# Mutating a nanobody against a Rhizobium DUF6894 protein

A phenylalanine in a loop, flanked by a leucine and a run of acidic residues, marks the binding site on this target, a DUF6894 domain-containing protein from an unclassified Rhizobium. All structures and binding effects described here come from computation, not measurement.

Target sequence: MPRYFFDLHRVDSELFDDEGTEFGKPDDAVIEAEVAILEFFVESFKMSKEFDLVGIRICDAAGVLVREVSSRDILANLISPEVISI

Starting nanobody: DVQLVESGGGLVQPGGSLRLSCAYSGSASKINAMDWYRQAPGKERELVAGISWNSRTNADSTNYADSVKGRFTISRDSAKNTVYLQMNSLKPEDTAVYYCNAQRYSLSSLEDYWGQGTQVTVSS

The predicted pose of the binder on its target:
């Protein structure tokens, strides 16, 4: 299976994924990045820290950018008005 | 487990220089970044400088607080598992305990490890 690398783009810094993770399809890697953004967001609340993650860059083993997942987009989509329209 | 040992602190006159060192060991092959923080009495701990490295490209990325840009330089020696903070043109307001921080990152997990701190005192 292909290996993908999940680099963090933070407001003032970057953090690189040395290990990578194997997925059968690029869309599965994108879902995992979306979950990771949510987990980092929740952790920031639990630790009373500012959330500084702008997004996650998904690269393949050749170093080619496959997809970039925006924190803003993910948070807006999952905390949608439809969830709170009750 | 990751162990951090800081050194290089001390008393220096304004305008002087110091070089802080942070040596890391244990599961150090999993460390993705190291930062220097400082905390003056009665103040919150603040980021001073950070360095992260990309083992896939062998490139380093650095960042600095605005208050130290142009005076402080962070660097690393991967062969010695050590990160340095070169502090030049020191000012009294740089007086603080300086802490080394190491970050271990895997996909959805980010762990921090802290050193004990080293005192830097800038006084005439």
């Amino acid at each position: 299976m292909p290996r993908y690398f999940f680099d963090l783009h933070r407001v003032d810094s970057e953090l690189f994924d040395d290990e990578g993770t194997e997925f059968g399809k690029p869309d599965d890697a994108v879902i995992e990045a979306e979950v990771a953004i949510l987990e980092f967001f929740v952790e920031s609340f639990k630790m009373s820290k500012e959330f500084d993650l702008v997004g996650i860059r998904i690269c393949d083993a050749a170093g080619v950018l496959v997809r970039e997942v925006s924190s803003r987009d993910i948070l807006a989509n999952l905390i949608s008005p439809e969830v709170i329209s009750i | 487990d990751v162990q951090l040992v800081e050194s290089g602190g001390g008393l220096v006159q304004p305008g002087g220089s110091l070089r802080l060192s942070c040596a890391y060991s244990g599961s150090a092959s999993k460390i993705n970044a190291m930062d220097w923080y400082r905390q003056a009495p009665g103040k919150e701990r603040e980021l001073v400088a950070g360095i992260s490295w990309n083992s896939r490209t062998n490139a380093d990325s650095t960042n600095y607080a605005d208050s130290v840009k142009g005076r402080f330089t962070i660097s690393r020696d991967s062969a010695k598992n050590t990160v340095y903070l070169q502090m030049n043109s020191l000012k009294p307001e740089d007086t603080a305990v300086y802490y080394c921080n190491a970050q271990r990152y895997s996909l959805s997990s980010l762990e921090d490890y802290w050193g004990q701190g080293t005192q830097v005192t800038v006084s005439s």

Numbering is sequential along each chain, not by an antibody scheme. That phenylalanine, target Phe16, initially meets binder Asn32 in CDR1, Ser52 and Asn54 in CDR2, framework Ser61, and Tyr105 in CDR3. Each step mutates the parent sequence, meaning the best nanobody so far.

## Step 1: Trp53Phe and Ser106Arg

The interface after Trp53Phe and Ser106Arg is predicted to be more stable. In CDR3, Ser106 only grazes target Glu19, whereas the longer, positive arginine forms a salt bridge with it. Either ring at CDR2 position 53 just brushes target Phe16 and Asp18. The bridge may explain the gain, although binder Leu110 and Asp112 lose contacts. Both mutations are kept.

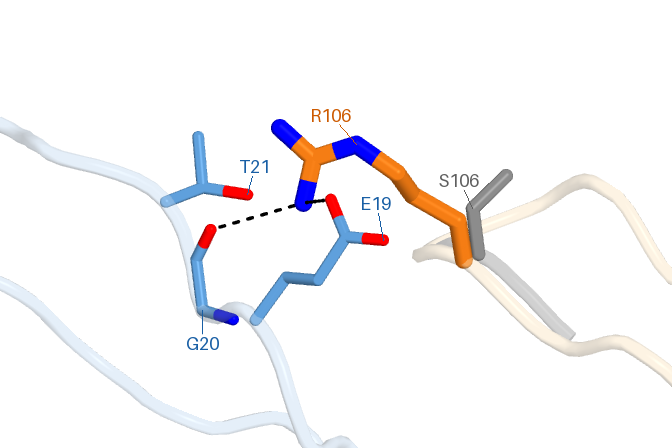
Ser106Arg beside target Glu19, with the old side chain gray, the new one orange and target residues blue. Dashes in these pictures mark polar contacts in a single prediction; some don't hold up in repeat predictions, and the text doesn't count them.

## Step 2: Phe53Trp, Arg104Leu and Ser106 in place of Arg106

The Phe53Trp, Arg104Leu, Arg106Ser variant is expected to bind far worse, and cannot be placed reliably on the target. It amounts to the starting nanobody plus Arg104Leu, which casts suspicion on that CDR3 mutation. Arg104 has no steady target contact, so any role is probably indirect. The parent stands.

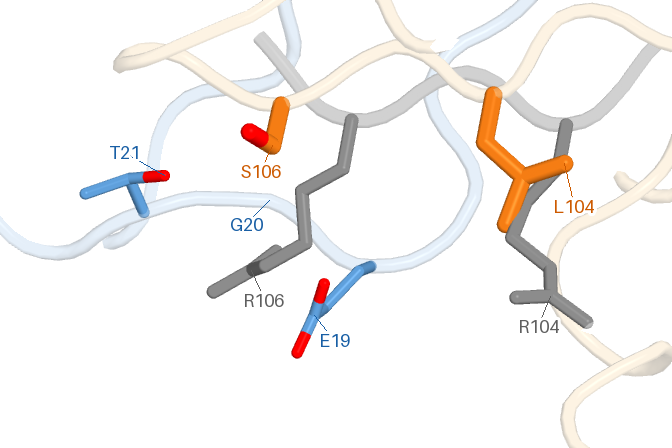
Arg106Ser and Arg104Leu with target Glu19, Gly20 and Thr21.

## Step 3: Ser52Pro and Leu110Asn

With Ser52Pro and Leu110Asn, the modelled grip is far looser than the parent's, and the binding position becomes uncertain. Ser52 hydrogen-bonds to the backbone of target Glu14 and lies against Phe16; proline has no hydrogen-bond donor. Asparagine also puts a polar group near target Leu15 and Phe40. Either could hurt, and both are discarded.

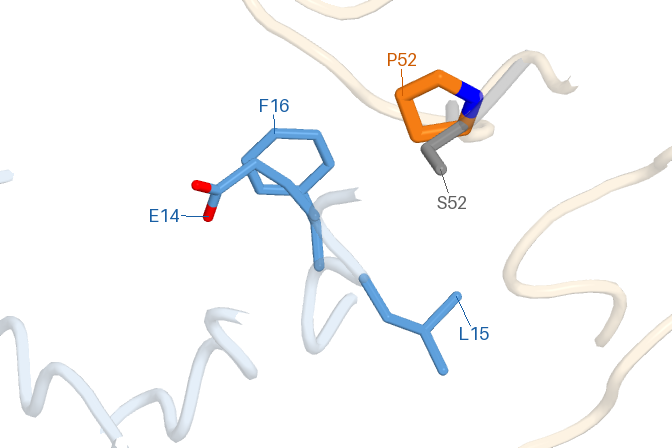
Ser52Pro, overlaid on the parent's pose, beside target Glu14, Leu15 and Phe16.

## Step 4: Ser52Tyr, Asn54Tyr and Ser108Met

Ser52Tyr, Asn54Tyr and Ser108Met give a far less stable predicted interface, with no dependable pose. Bulky rings replace small residues beside target Phe16 and may crowd it. In CDR3, methionine cannot reproduce the hydrogen bond from Ser108 to target Glu39. None is kept.

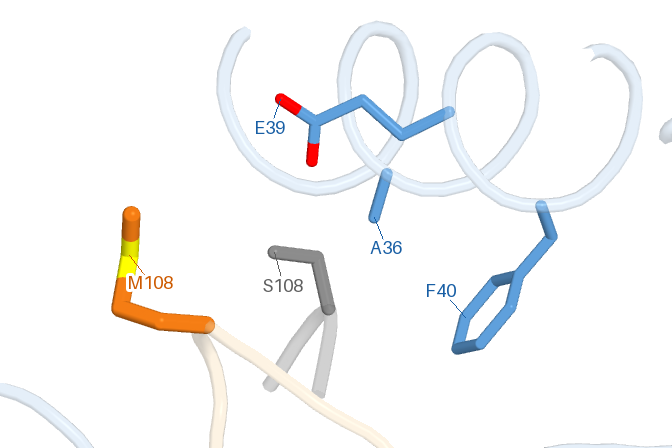
Ser108Met, overlaid on the parent's pose, near target Ala36, Glu39 and Phe40.

## Step 5: Ser52Asn, Phe53Leu and Asn54Tyr

The Ser52Asn, Phe53Leu, Asn54Tyr variant is predicted to bind far worse, and its placement is unresolved. Phe53 makes little contact, so enlarging its neighbours against target Phe16 seems the likelier problem, although no mutation is isolated. The parent is unchanged.

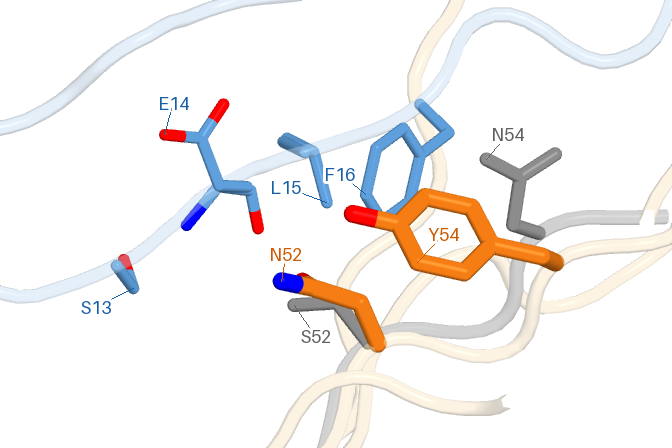
Asn54Tyr and Ser52Asn, overlaid on the parent's pose, beside target Ser13 to Phe16.

## Step 6: Ser52Gly, Arg56Tyr and Arg106Lys

Once Ser52Gly, Arg56Tyr and Arg106Lys are made, the expected grip is far looser, with no trustworthy pose. Arg56 in CDR2 rests on target Phe5, pairs with Asp7 and hydrogen-bonds to the Asp17 backbone. Tyrosine lacks the charge for that pairing, and glycine removes the Ser52 hydroxyl, while lysine at least keeps position 106 positive. All are dropped.

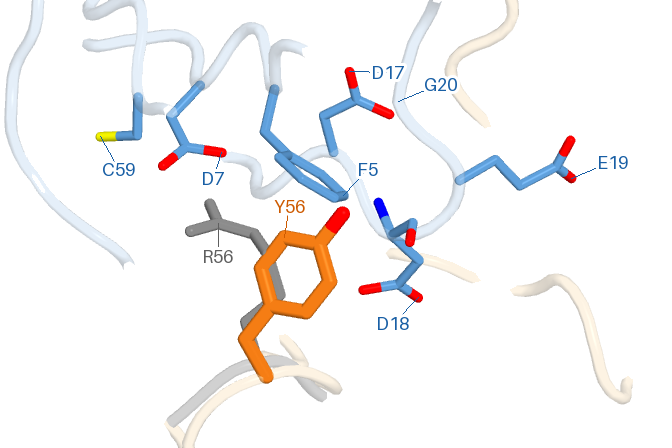
Arg56Tyr, overlaid on the parent's pose, among target residues including Phe5, Asp7 and Asp17.

## Step 7: Asn32Ser, Ser55Thr and Leu110Trp

After Asn32Ser, Ser55Thr and Leu110Trp, the computed interface is far less stable. Tryptophan gains contact with target Leu8, Leu15 and Phe40, but binder Tyr105 loses contact with Phe16, perhaps displaced by the large ring. Position 32 also loses its hydrogen bond to the target Phe16 backbone, and position 55 its bond to Asp18. Added hydrophobic contact does not rescue this variant, and the parent remains.

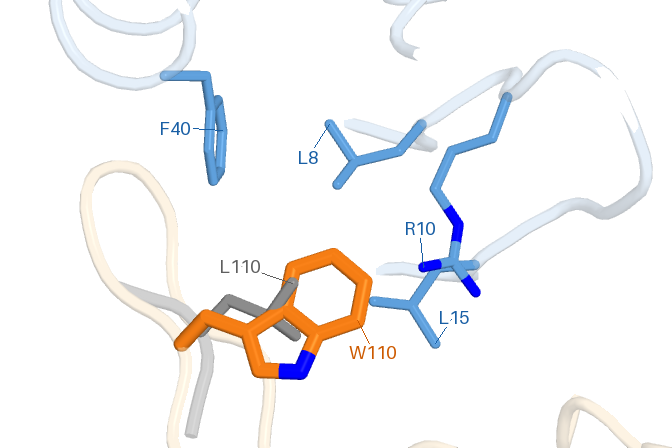
Leu110Trp beside target Leu8, Arg10, Leu15 and Phe40.

## Step 8: Asn54Met, Gln103Phe and Tyr105Lys

The Asn54Met, Gln103Phe, Tyr105Lys variant is modelled as a far worse binder, without a settled position. Tyr105 hydrogen-bonds to the backbone of target Phe6 and nestles among Leu8, Leu15, Phe16 and Asp17, a largely hydrophobic setting that probably suits lysine poorly. Phenylalanine cannot make the Gln103 hydrogen bond to target Arg10, and methionine alters a Phe16 contact. None is retained.

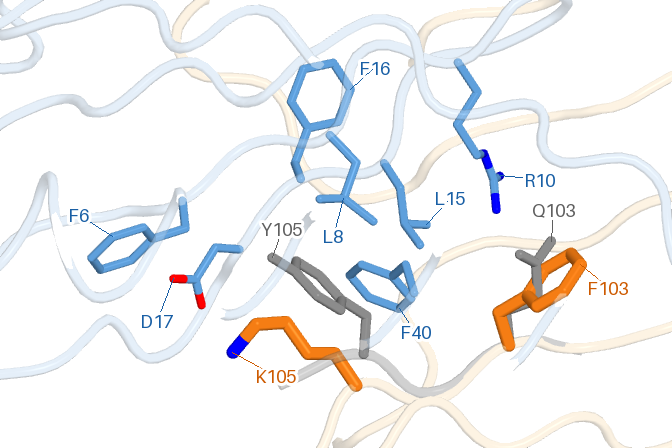
Tyr105Lys and Gln103Phe, overlaid on the parent's pose, near target Phe6, Arg10, Leu15 and Phe16.

## Step 9: Ser52Tyr, Ser55Gly and Leu107Asp

With Ser52Tyr, Ser55Gly and Leu107Asp, the predicted grip is far looser. Tyr52 fits against target Ser13 and Phe16 but forfeits the Glu14 backbone bond, while Gly55 still reaches Asp18 through its backbone. In CDR3, Asp107 trades leucine's contacts with target Phe6 and Glu32 for likely repulsion from Glu19, and neighbouring Ser108 loses Ala36 and Glu39. The parent stays.

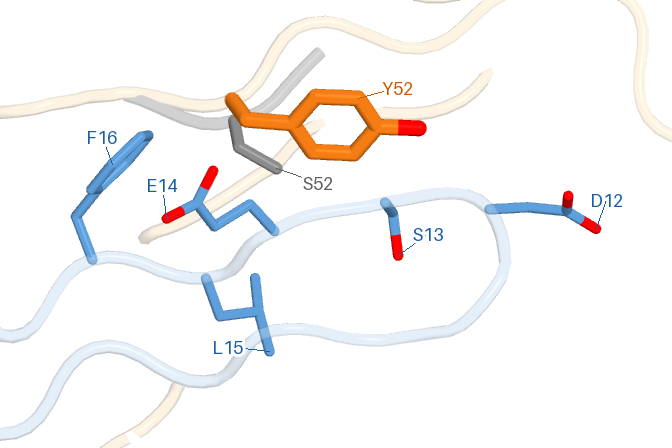
Ser52Tyr beside target Asp12 to Phe16.

## Step 10: Met34Ile and Leu110Ile

The interface after Met34Ile and Leu110Ile is predicted to be more stable. Where leucine only skims target Leu15 and Phe40, isoleucine sits against both, suggesting a better hydrophobic fit. Position 34 in CDR1 makes no steady contact either way, though it could act indirectly. Both enter the parent sequence.

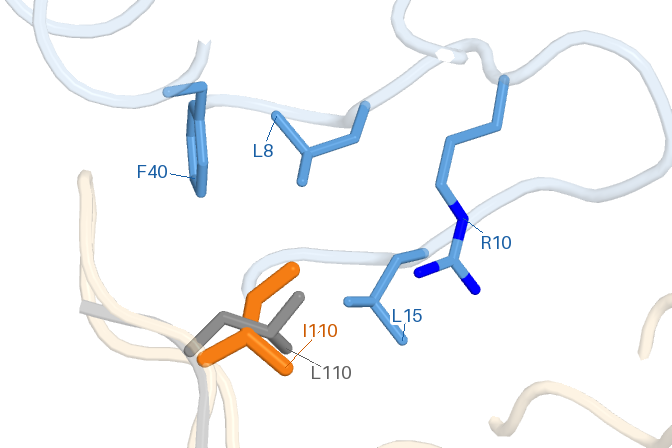
Leu110Ile with target Leu8, Arg10, Leu15 and Phe40.

## Step 11: Asn32Ser, Ser55Tyr and Ile110Pro

The Asn32Ser, Ser55Tyr, Ile110Pro variant is expected to bind better. Proline adds contact with target Leu8 and Arg10, keeps Leu15 and Phe40, and may stiffen CDR3. Tyr55 lies against target Asp18 in place of serine's hydrogen bond. Binder Lys30 gains a salt bridge to that aspartate, and framework Tyr37 hydrogen-bonds to target Asp12.

Ser32 again gives up the target Phe16 backbone bond, so that loss alone is unlikely to explain step 7. All three mutations carry forward, with the credit undivided.

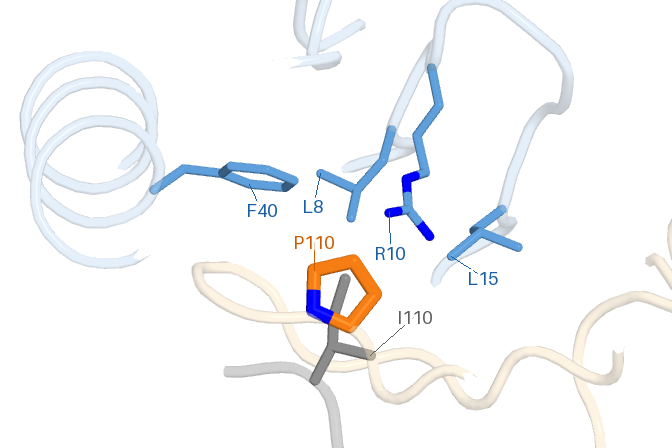
Ile110Pro with target Leu8, Arg10, Leu15 and Phe40.

## Step 12: Tyr55His and Leu107Ile

Once Tyr55His and Leu107Ile are made, the modelled grip loosens. Histidine preserves the contact with target Asp18. Isoleucine, branched nearer the backbone than leucine, keeps target Phe6 and Ala36 but no longer reaches Glu32, which may account for the decline. Neither is kept.

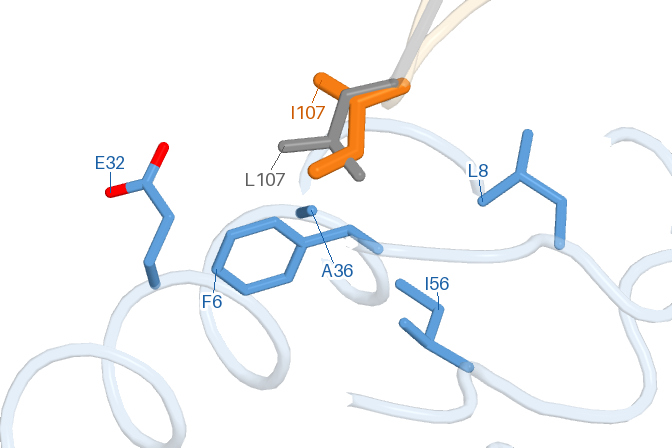
Leu107Ile among target Phe6, Leu8, Glu32, Ala36 and Ile56.

## Step 13: Tyr55Lys and Gln103Leu

Tyr55Lys and Gln103Leu leave the computed interface less stable. Lys55 forms a salt bridge with target Asp18, but binder Lys30 loses its own, so the bridge merely changes hands. Leu103 keeps target Leu15 yet lacks glutamine's hydrogen bonds to Arg10 and Ser13. Binder Tyr37 also leaves target Asp12, and a new bond from binder Asn63 apparently does not compensate. The parent stands.

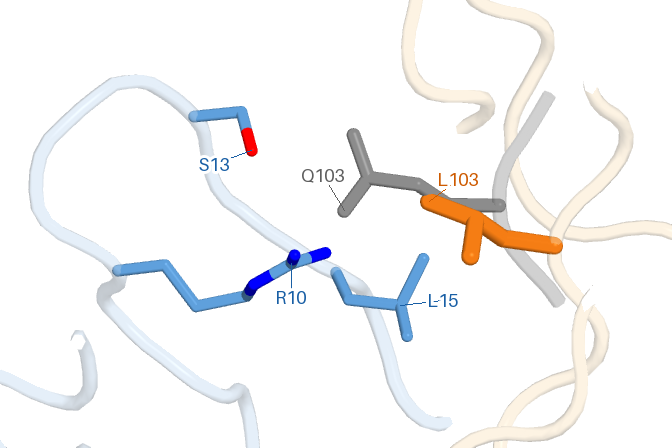
Gln103Leu beside target Arg10, Ser13 and Leu15.

## Step 14: Arg56Pro and Ser108Lys

The Arg56Pro, Ser108Lys variant is predicted to bind far worse, and no reliable complex emerges. Proline has neither the reach nor the charge that arginine brings to target Phe5, Asp7 and Asp17. Lysine might in principle complement target Glu39, but no benefit can be read from this pair. Both are dropped.

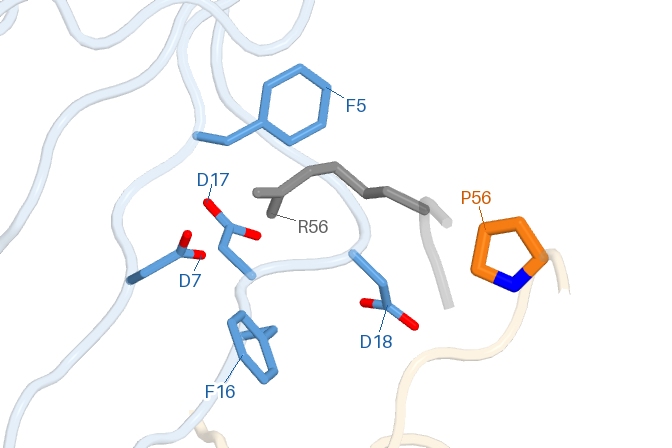
Arg56Pro, overlaid on the parent's pose, near target Phe5, Asp7 and Asp17.

## Step 15: Ser32Tyr, Arg56Tyr and Tyr105Asn

With Ser32Tyr, Arg56Tyr and Tyr105Asn, the expected grip is far looser and the pose doubtful. Position 56 loses the charge facing target Asp7, and asparagine is probably too short to fill the tyrosine's place between target Phe6 and Phe16. Tyr32 adds bulk near target Leu15. The parent is retained.

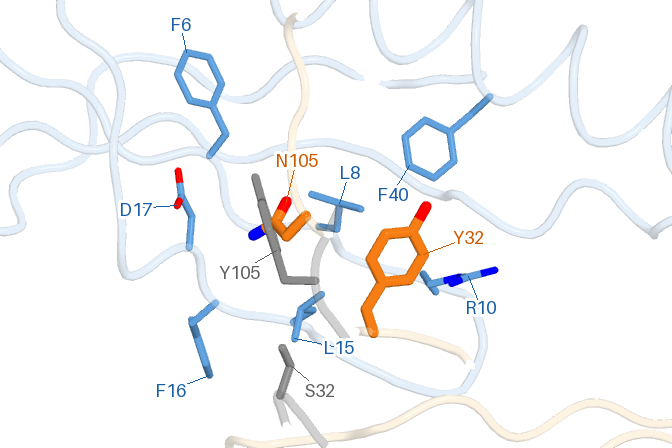
Tyr105Asn and Ser32Tyr with target residues including Phe6, Leu15 and Phe16.

## Step 16: Arg56Trp, Leu107Ile and Ser109Pro

After Arg56Trp, Leu107Ile and Ser109Pro, the predicted interface is far less stable and poorly defined. Ile107 still allowed a pose in step 12, which points toward the other mutations. Tryptophan cannot form a salt bridge with target Asp7. Ser109 only brushes target Phe40 and Glu43, but proline there could reshape CDR3. None is kept.

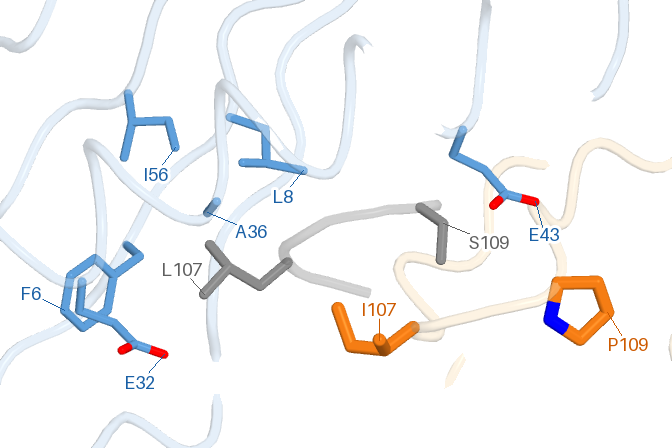
Leu107Ile and Ser109Pro, overlaid on the parent's pose, near target Phe6, Glu32, Ala36 and Glu43.

## Step 17: Ser52Glu, Arg56Tyr and Ser109Asp

The Ser52Glu, Arg56Tyr, Ser109Asp variant is computed to bind far worse, with no convincing placement. It removes a positive charge and adds negative ones where the parent approaches target Glu14 and Glu43, so repulsion is a reasonable explanation. The parent remains.

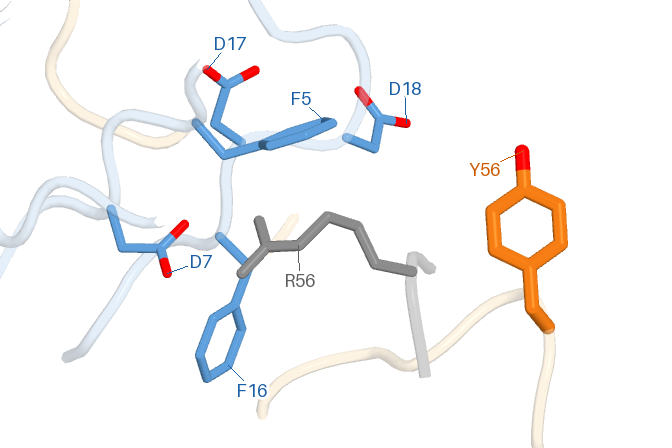
Arg56Tyr, overlaid on the parent's pose, near target Phe5, Asp7 and Asp17.

## Step 18: Ser108Asp and Pro110Ile

Once Ser108Asp and Pro110Ile are made, the predicted grip is looser. Aspartate replaces a hydrogen bond to target Glu39 with a like charge, and isoleucine gives up target Leu8 and Arg10. Framework Tyr37 and Leu47 lose target Asp12. Binder Arg106 recovers its salt bridge to target Glu19, which had lapsed in the parent, but this appears insufficient. Both mutations are discarded.

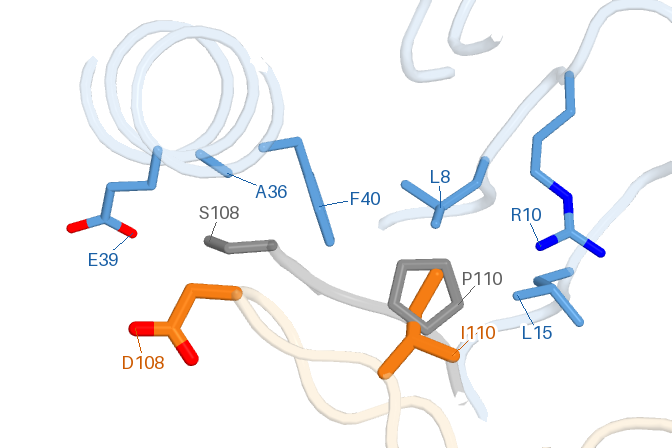
Pro110Ile and Ser108Asp with target Leu8, Arg10, Leu15, Ala36, Glu39 and Phe40.

## Step 19: Lys30Ser, Ile34Val and Tyr55Ser

The interface after Lys30Ser, Ile34Val and Tyr55Ser is predicted to be about as stable as before. Target Asp18 loses the lysine's salt bridge and the tyrosine ring but gains a hydrogen bond from Ser55, suggesting that it accepts different partners. Val34, like isoleucine, has no steady target contact. With no clear gain, the parent stays.

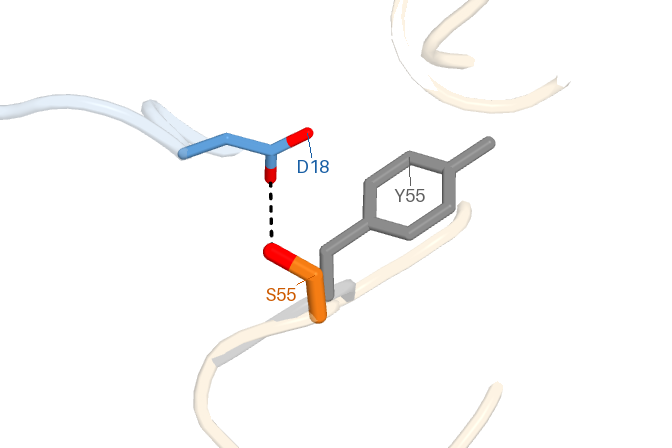
Tyr55Ser beside target Asp18.

## The resulting nanobody

The best design comes from step 11 and carries Asn32Ser, Met34Ile, Trp53Phe, Ser55Tyr, Ser106Arg and Leu110Pro. Its interface is modelled with confidence, and it is predicted to bind far better than the starting nanobody.

Final sequence: DVQLVESGGGLVQPGGSLRLSCAYSGSASKISAIDWYRQAPGKERELVAGISFNYRTNADSTNYADSVKGRFTISRDSAKNTVYLQMNSLKPEDTAVYYCNAQRYRLSSPEDYWGQGTQVTVSS

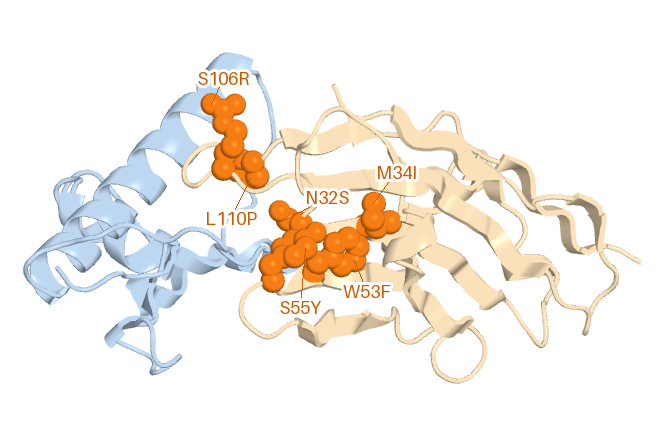
The final complex, with the target pale blue, the binder pale orange and side chains that differ from the start as orange spheres.

## What this target wants from a binder

Because the mutations come in groups, preferences at single positions are inferences. In CDR3, the predictions favor Tyr105 between target Phe6 and Phe16, Leu107 against Phe6, Glu32 and Ala36, and a compact nonpolar residue at 110, best of all proline, against Leu8, Leu15 and Phe40. They also favor neutral hydrogen-bonding side chains: Gln103 for target Arg10 and Ser13, and Ser108 for Glu39.

In CDR2, they favor small polar Ser52 and Asn54 around target Phe16, and the long, positive Arg56 facing Asp7. Every variant that replaces Arg56 lacks a reliable pose. Framework Tyr37 and Leu47 meet target Asp12, while the partners of Asp18, binder positions 30 and 55, appear more adaptable.

The predictions disfavor acidic residues at 107 and 108 near the target's glutamates, and variants that replace Ser52, Arg56, Gln103 or Tyr105. They also caution against replacing Arg104, even though it makes no steady contact with the target.